The binder covers a surface where a helical stretch of the target meets a neighboring strand, mixing aromatic and aliphatic side chains with charged and polar ones. The target is a bacterial protein of the antibiotic biosynthesis monooxygenase family, and the binder is a nanobody. Nothing here comes from measurement: every structure and every effect on binding is predicted.

Target sequence: MIRIAYKWKVQKSNQEKFKTAWAKATSKIRASKNGARGSVLLHSHQDSTEFLTIARWDTIESWQQFWKSPLKKEMQPMHDIAERLSVDVFEEIEDFTI

Starting nanobody: QVQLVESGGGLVQPGGSLRLSCAASGSDFSMDNMGWYRQAPGKQRELVAHITSRGRTNYADSVKGRFTISRDNAKNTVYLQMNSLKPEDTAVYYCNENIFNPGSRLTPVLLGFISWGQGTQVTVSS

Predicted complex (target, then binder):
Amino acid sequence: MIRIAYKWKVQKSNQEKFKTAWAKATSKIRASKNGARGSVLLHSHQDSTEFLTIARWDTIESWQQFWKSPLKKEMQPMHDIAERLSVDVFEEIEDFTI
Amino acid sequence: QVQLVESGGGLVQPGGSLRLSCAASGSDFSMDNMGWYRQAPGKQRELVAHITSRGRTNYADSVKGRFTISRDNAKNTVYLQMNSLKPEDTAVYYCNENIFNPGSRLTPVLLGFISWGQGTQVTVSS
């Protein structure tokens, strides 16, 4: 399992649209049975224009295939109203959350 | 898989101008970061300019004010306008498509997310 952390800059006027766009994209991508395990949307307490989305994927290969596929277009509405500042890839070692 | 094809290189005198083009085929890169890199003989490949999917640009200090990166997402093409060319600008220029930020250190498994063109030669000769 891997985690993909996307950092976003989202102007205040677009933040409700961004949440809606993220929810629609996440639902569509997860439903495609391509190794996507969903996403978490986080809003920074230190910079009100900064959001973090954390996606969970089965493998790096499944995530790479997503980016090569037409399905990546489901993320386009997020990119229309926000700037992706970084993409960070993590191997999931342990999860002790409830 | 996307293929990137650079064009517009050539021989030019100091102070001259060139416009490089990078055309993508087989894919839509409207959500990706695009960049121009250059490599002179015996030197490491270095970032020249990059442009985000939203059009935010960044330049190497050595080219600021002289070079302009732009993109046309409808044509899947990125451009590098090079003005006031100097002999030290002589290099092979490469276009890339990348979801990661330029200058990020990537492990080998992540290098598959970067697409490179074949390069175009720019020669600035006095």

Residues are numbered sequentially along each chain, not by an antibody scheme, and mutations are always on the binder. At the outset, CDR1 lies against target K72, M75, Q76 and H79, and CDR2 reaches D80 and E83. CDR3 covers I60, W63, Q64 and W67 in the helical part, along with V87 and V89 on the strand.

The first step combines R to S at position 54 with V to E at position 109. Binder R54 packs against target E83 and hydrogen-bonds to the D80 backbone, while V109 rests on target I60. Predicted binding goes up relative to the starting design, and both mutations are kept. S54 hydrogen-bonds to E83, E109 only grazes I60, and binder S27 gains a hydrogen bond to target K72. A small hydroxyl may suit E83, but neither mutation can be credited alone.

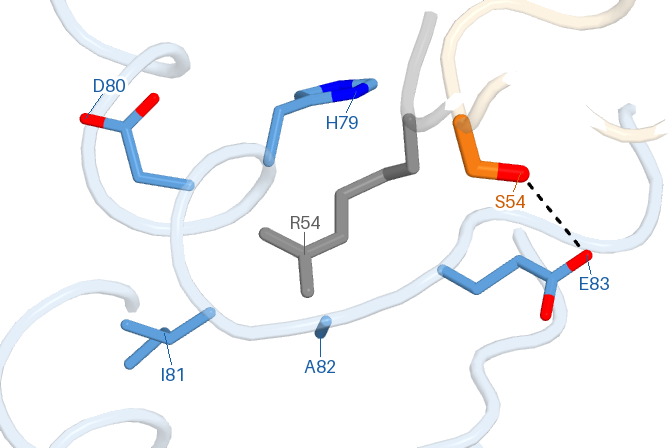
R to S at position 54 near target D80 and E83, with the old side chain gray, the new one orange and target residues blue. These views use one predicted model apiece and draw its polar contacts as dashes; a bond that most other predictions lack is treated as absent in the text.

Next comes S to G at position 53, a CDR2 serine that only brushes target H79 and R84. Predicted affinity stands far below that of the best design so far. The variant has no reliable pose. Such light contacts hardly explain the loss, though glycine may loosen the loop.

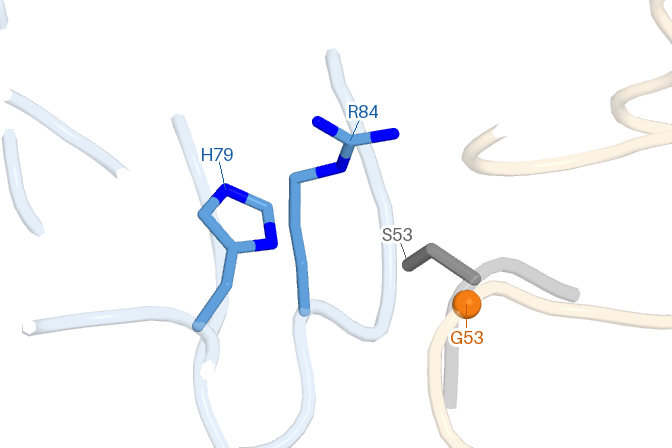
S to G at position 53, laid onto the earlier pose, near target H79 and R84.

With S to M's place in CDR1, the mutation is M to S at position 31. The methionine lies against target W67, K72, M75, Q76 and H79, and its backbone bonds to R84. The change is predicted to hurt binding badly. Serine makes no lasting contact, the pose shifts, and neighboring CDR1 hydrogen bonds to target K72 and Q76 disappear. Methionine's long, flexible chain probably anchors the loop.

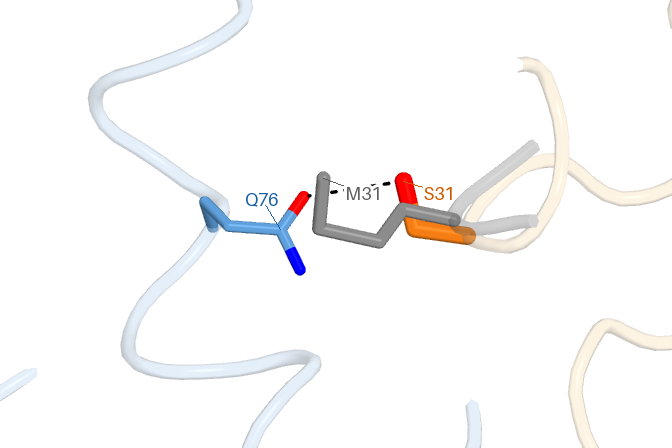
M to S at position 31 near target Q76, with the old binder laid onto the new pose.

In CDR3, I to V at position 99 shortens a side chain that sits against target W63, W67, R84 and V87. Predicted binding falls sharply against the best design so far. No dependable pose emerges, suggesting that even one carbon matters in this largely hydrophobic spot.

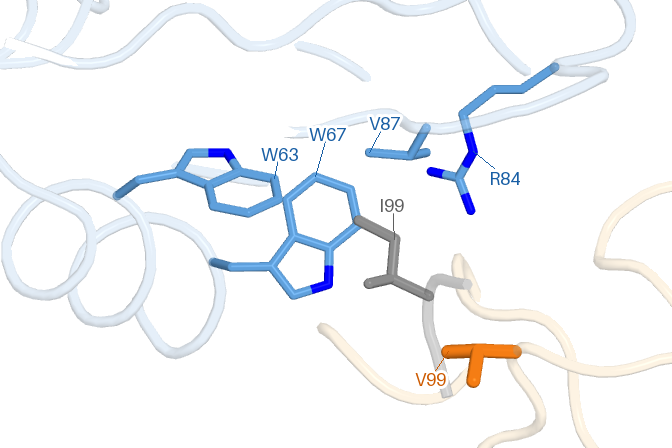
I to V at position 99, laid onto the earlier pose, with target W63, W67, R84 and V87.

I to F at position 99 puts a ring among those same target residues. Computed affinity ends up far below that of the best design so far, again without a reliable pose. With both smaller and larger side chains failing, the site seems to need isoleucine's shape as well as its hydrophobicity.

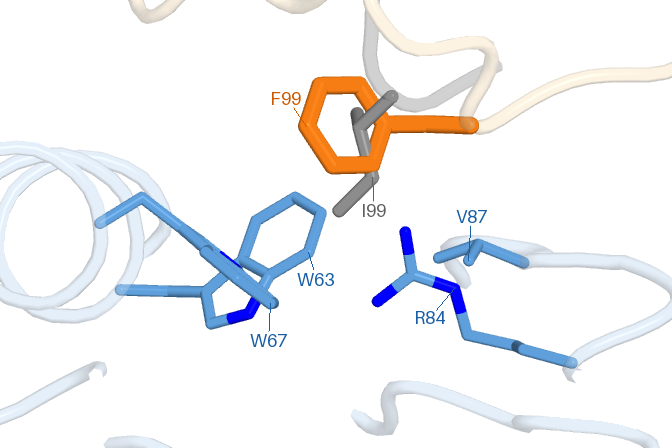
I to F at position 99, with target W63, W67, R84 and V87.

N to S at position 98 alters a CDR3 residue with no stable target contact. The change is predicted to help binding and is carried forward. Serine makes no stable contact either, but neighboring I99 regains a backbone hydrogen bond to target R84 lost in the first step, while binder G112 loses one to target K68. The benefit may come indirectly, through loop shape.

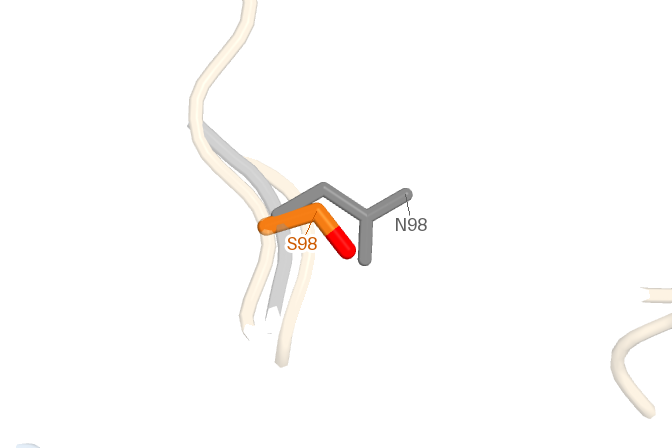
N to S at position 98, with no target residue close enough to draw.

The next step pairs S to T at position 54 with L to F at position 110. The serine bonds to target E83, and the leucine packs on target I60 and V89. Predicted binding is far down from the best design so far. Both new residues keep those partners, yet binder D32 and F113 lose contact with target W67. Added bulk may disturb the fit, though either mutation could be responsible.

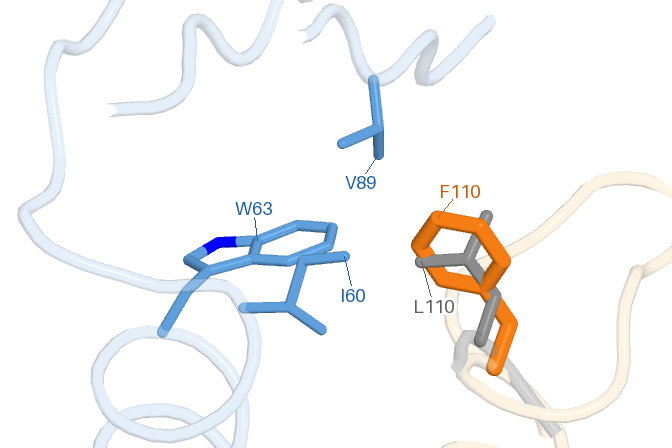
L to F at position 110, with target I60, W63 and V89.

D to G at position 28 removes a CDR1 side chain that forms a salt bridge with target K73, while its backbone bonds to K72. Predicted affinity drops well below that of the best design so far. Glycine holds no steady contact, the pose moves, and binder S27 and S30 lose their hydrogen bonds to the target. The loop probably needs a side chain here to stay seated.

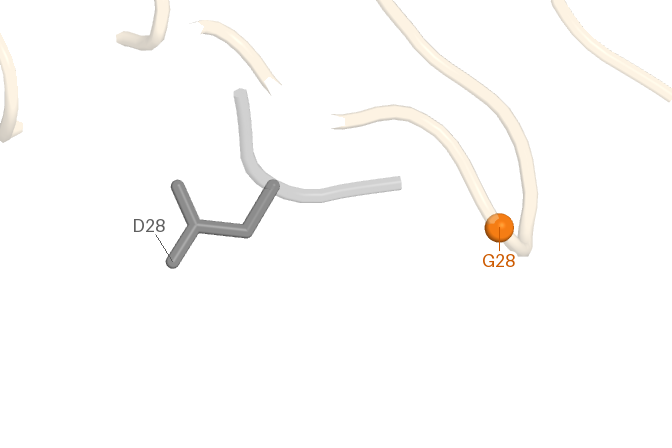
D to G at position 28, with the old binder laid onto the new pose and no target residue close enough to draw.

F to W at position 113 enlarges a CDR3 ring lying on target I60, W63, Q64 and W67. The change is predicted to hurt binding. Tryptophan touches the same residues, so the contacts offer no explanation, although the larger ring may fit less comfortably.

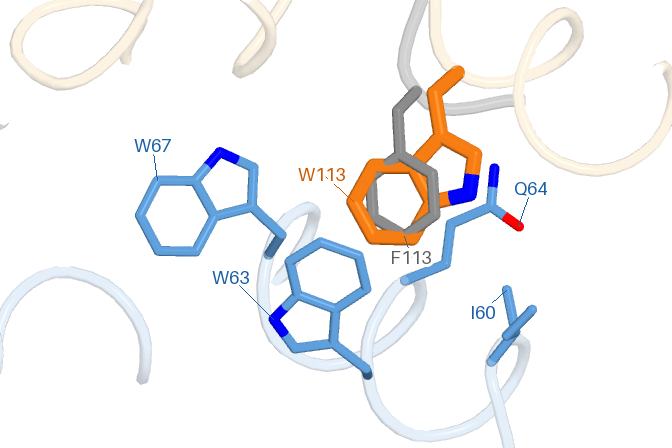
F to W at position 113, with target I60, W63, Q64 and W67.

E to Q at position 109 removes the charge from a residue that just skims target I60. Predicted binding is flat against the best design so far, which keeps its glutamate. Glutamine is equally peripheral, so the charge appears to matter little.

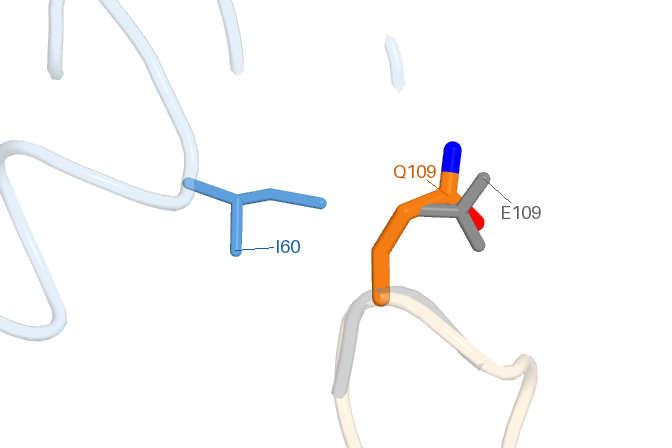
E to Q at position 109 beside target I60.

F to E at position 100 replaces a CDR3 ring that packs against target W63, V87 and V89. Modelled affinity stands far below that of the best design so far. Glutamate finds no steady partner, and the backbone bonds from binder I99 to target R84 and binder G112 to target Q64 vanish. This nonpolar patch likely offers a charge nothing in return for shedding its water.

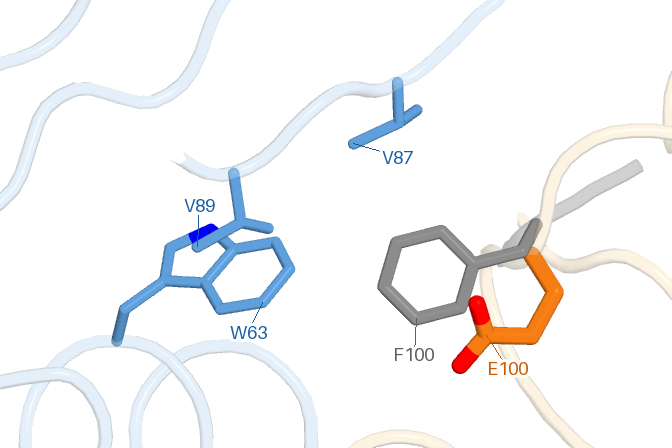
F to E at position 100, with target W63, V87 and V89.

D to F at position 32 replaces a CDR1 aspartate that hydrogen-bonds to target W67 and forms a salt bridge with K72. The change is predicted to help binding and is kept. Phenylalanine packs against both residues, although binder D28 loses its bonds to target K72 and K73. Covering the tryptophan ring and the lysine's hydrocarbon stem is plausibly worth more than the polar contacts given up.

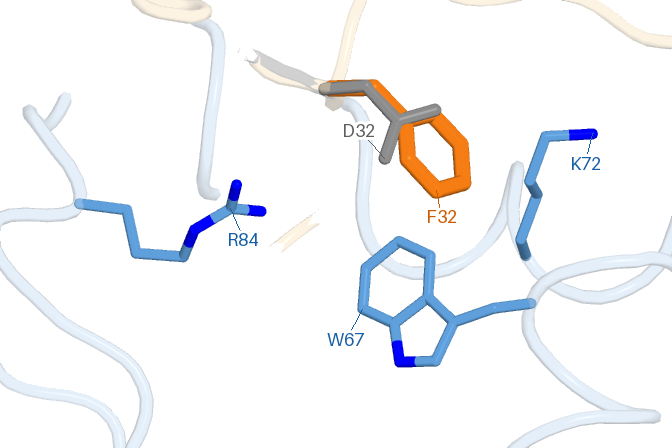
D to F at position 32, with target W67, K72 and R84.

N to K at position 58 changes a CDR2 residue with no persistent target contact. Predicted binding holds level with the best design so far, and the mutation is not kept. Lysine also finds no partner, as expected outside the interface.

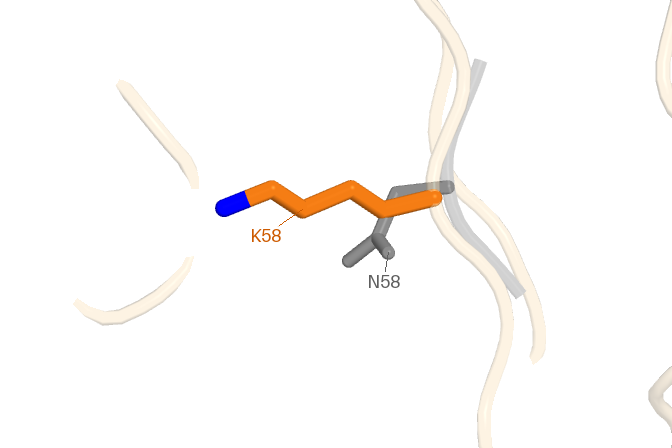
N to K at position 58, with no target residue close enough to draw.

D to N at position 28 revisits an aspartate that now only brushes target K72 and Q76. Predicted affinity rises above that of the best design so far, and the mutation is carried forward. Asparagine packs against target K72 and K73 and hydrogen-bonds to Q76. With the salt bridge already gone, a neutral amide that can both donate and accept hydrogen bonds may serve better. A position can be worth retesting once its surroundings change.

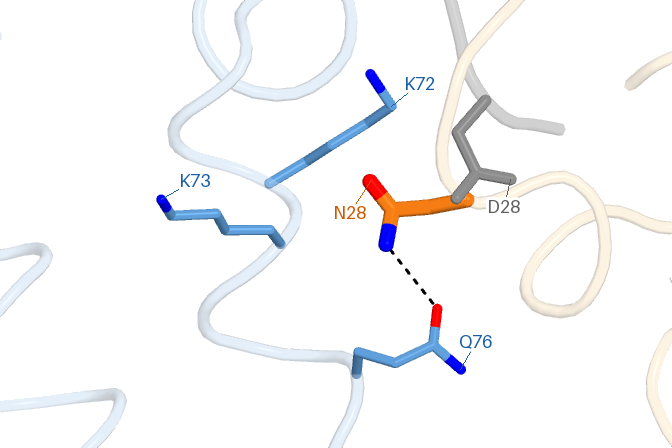
D to N at position 28, with target K72, K73 and Q76.

G to R at position 112 adds a side chain where the binder backbone bonds to target Q64. The change is predicted to be neutral for binding and is not kept. Arginine preserves that bond and adds a salt bridge to target E61. The cost of desolvating and ordering a long charged chain may cancel the gain.

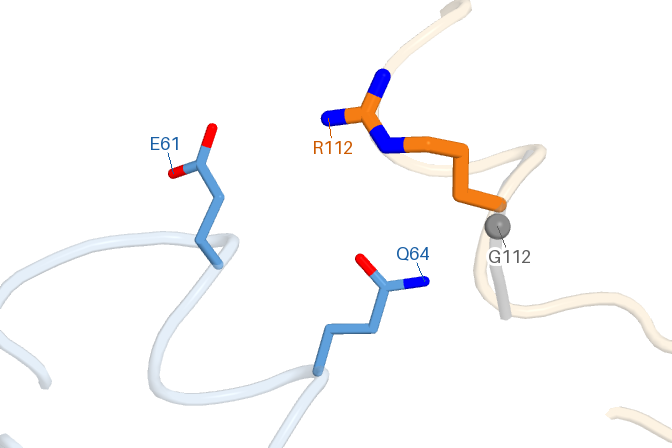
G to R at position 112, with target E61 and Q64.

Another step joins N to L at position 28 with S to Y at position 30. Both original residues hydrogen-bond to target Q76, and N28 also packs on K72 and K73. Predicted binding is down steeply from the best design so far. Leucine keeps the packing but loses the hydrogen bond, tyrosine bonds to and packs on Q76, and binder M31 trades target K72 for W67. The lost bond or the added bulk could be the cause, and the pair cannot be separated.

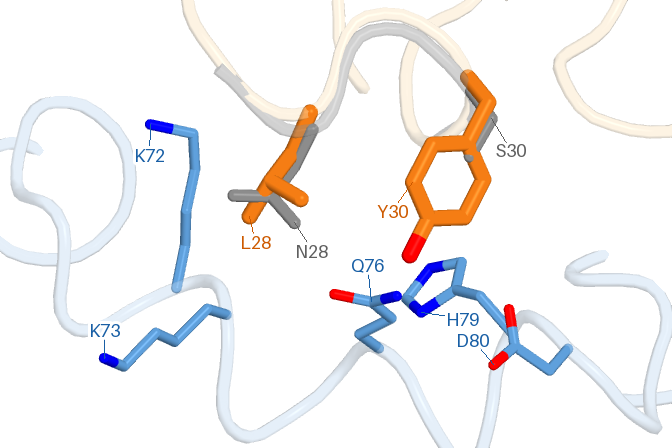
N to L at position 28 and S to Y at position 30, with target K72, K73, Q76, H79 and D80.

M to Y at position 31 replaces the methionine now lying against target K72, M75, Q76 and H79. Expected affinity stands far below that of the best design so far. Tyrosine reaches target W67 and hydrogen-bonds to Q76, but it misses M75, and binder N28 and S30 lose their own bonds to Q76. Taken with the serine result, this suggests that the site needs a flexible nonpolar chain that fills it without displacing its neighbors.

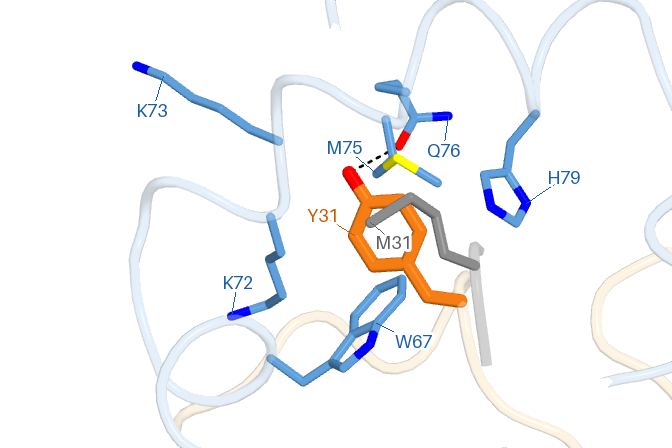
M to Y at position 31, with target W67, K72, K73, M75, Q76 and H79.

F to L at position 113 swaps out the ring now resting on target W63, Q64 and W67. The change is predicted to leave binding about the same and is not kept. Leucine holds W63 and Q64 but loses W67, while other CDR3 contacts rearrange. A moderately sized hydrophobic residue seems sufficient here, whereas tryptophan may be too large.

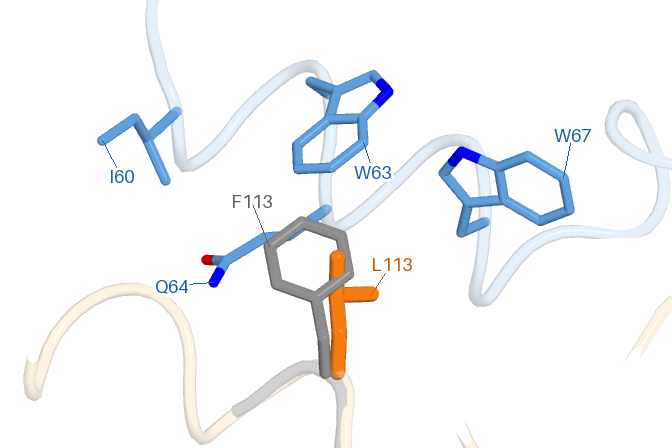
F to L at position 113, with target I60, W63, Q64 and W67.

The best design overall carries D to N at position 28, D to F at position 32, R to S at position 54, N to S at position 98 and V to E at position 109. Its interface is modelled with confidence, and it is predicted to bind far better than the starting nanobody.

Final sequence: QVQLVESGGGLVQPGGSLRLSCAASGSNFSMFNMGWYRQAPGKQRELVAHITSSGRTNYADSVKGRFTISRDNAKNTVYLQMNSLKPEDTAVYYCNESIFNPGSRLTPELLGFISWGQGTQVTVSS

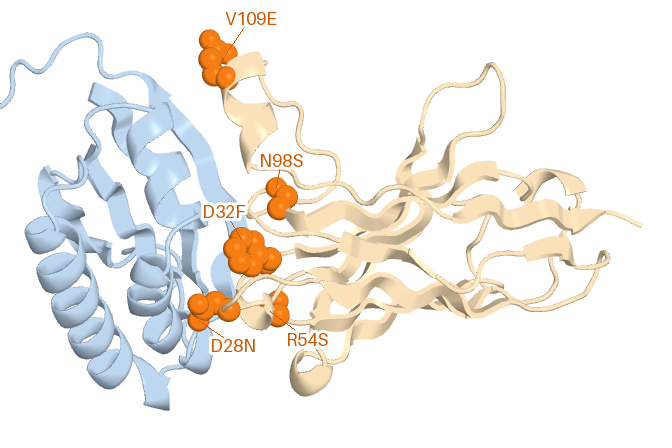
The final complex, with the target pale blue, the binder pale orange and side chains that differ from the start as orange spheres.

For this target, the predictions favor closely fitted hydrophobic side chains. Binder I99 sits on target W63 and W67, F100 on W63, V87 and V89, and L110 on I60 and V89, with phenylalanine or leucine at position 113 beside W63 and Q64. In CDR1, they favor methionine at position 31 against target M75 and H79, and phenylalanine at position 32 over W67 and K72. Around this core, the favored design uses small polar residues, with binder N28 and S30 bonding to target Q76, and S54 joining R56 at target E83. Serine is preferred to asparagine at position 98, while positions 58, 109 and 112 tolerate the alternatives tried singly.

The predictions argue against glycine at positions 28 and 53, a charge like glutamate at position 100, tryptophan at position 113, and shrinking or enlarging residues 31 and 99. On this surface, they favor a snug fit that preserves neighboring hydrogen bonds over added bulk or an extra salt bridge.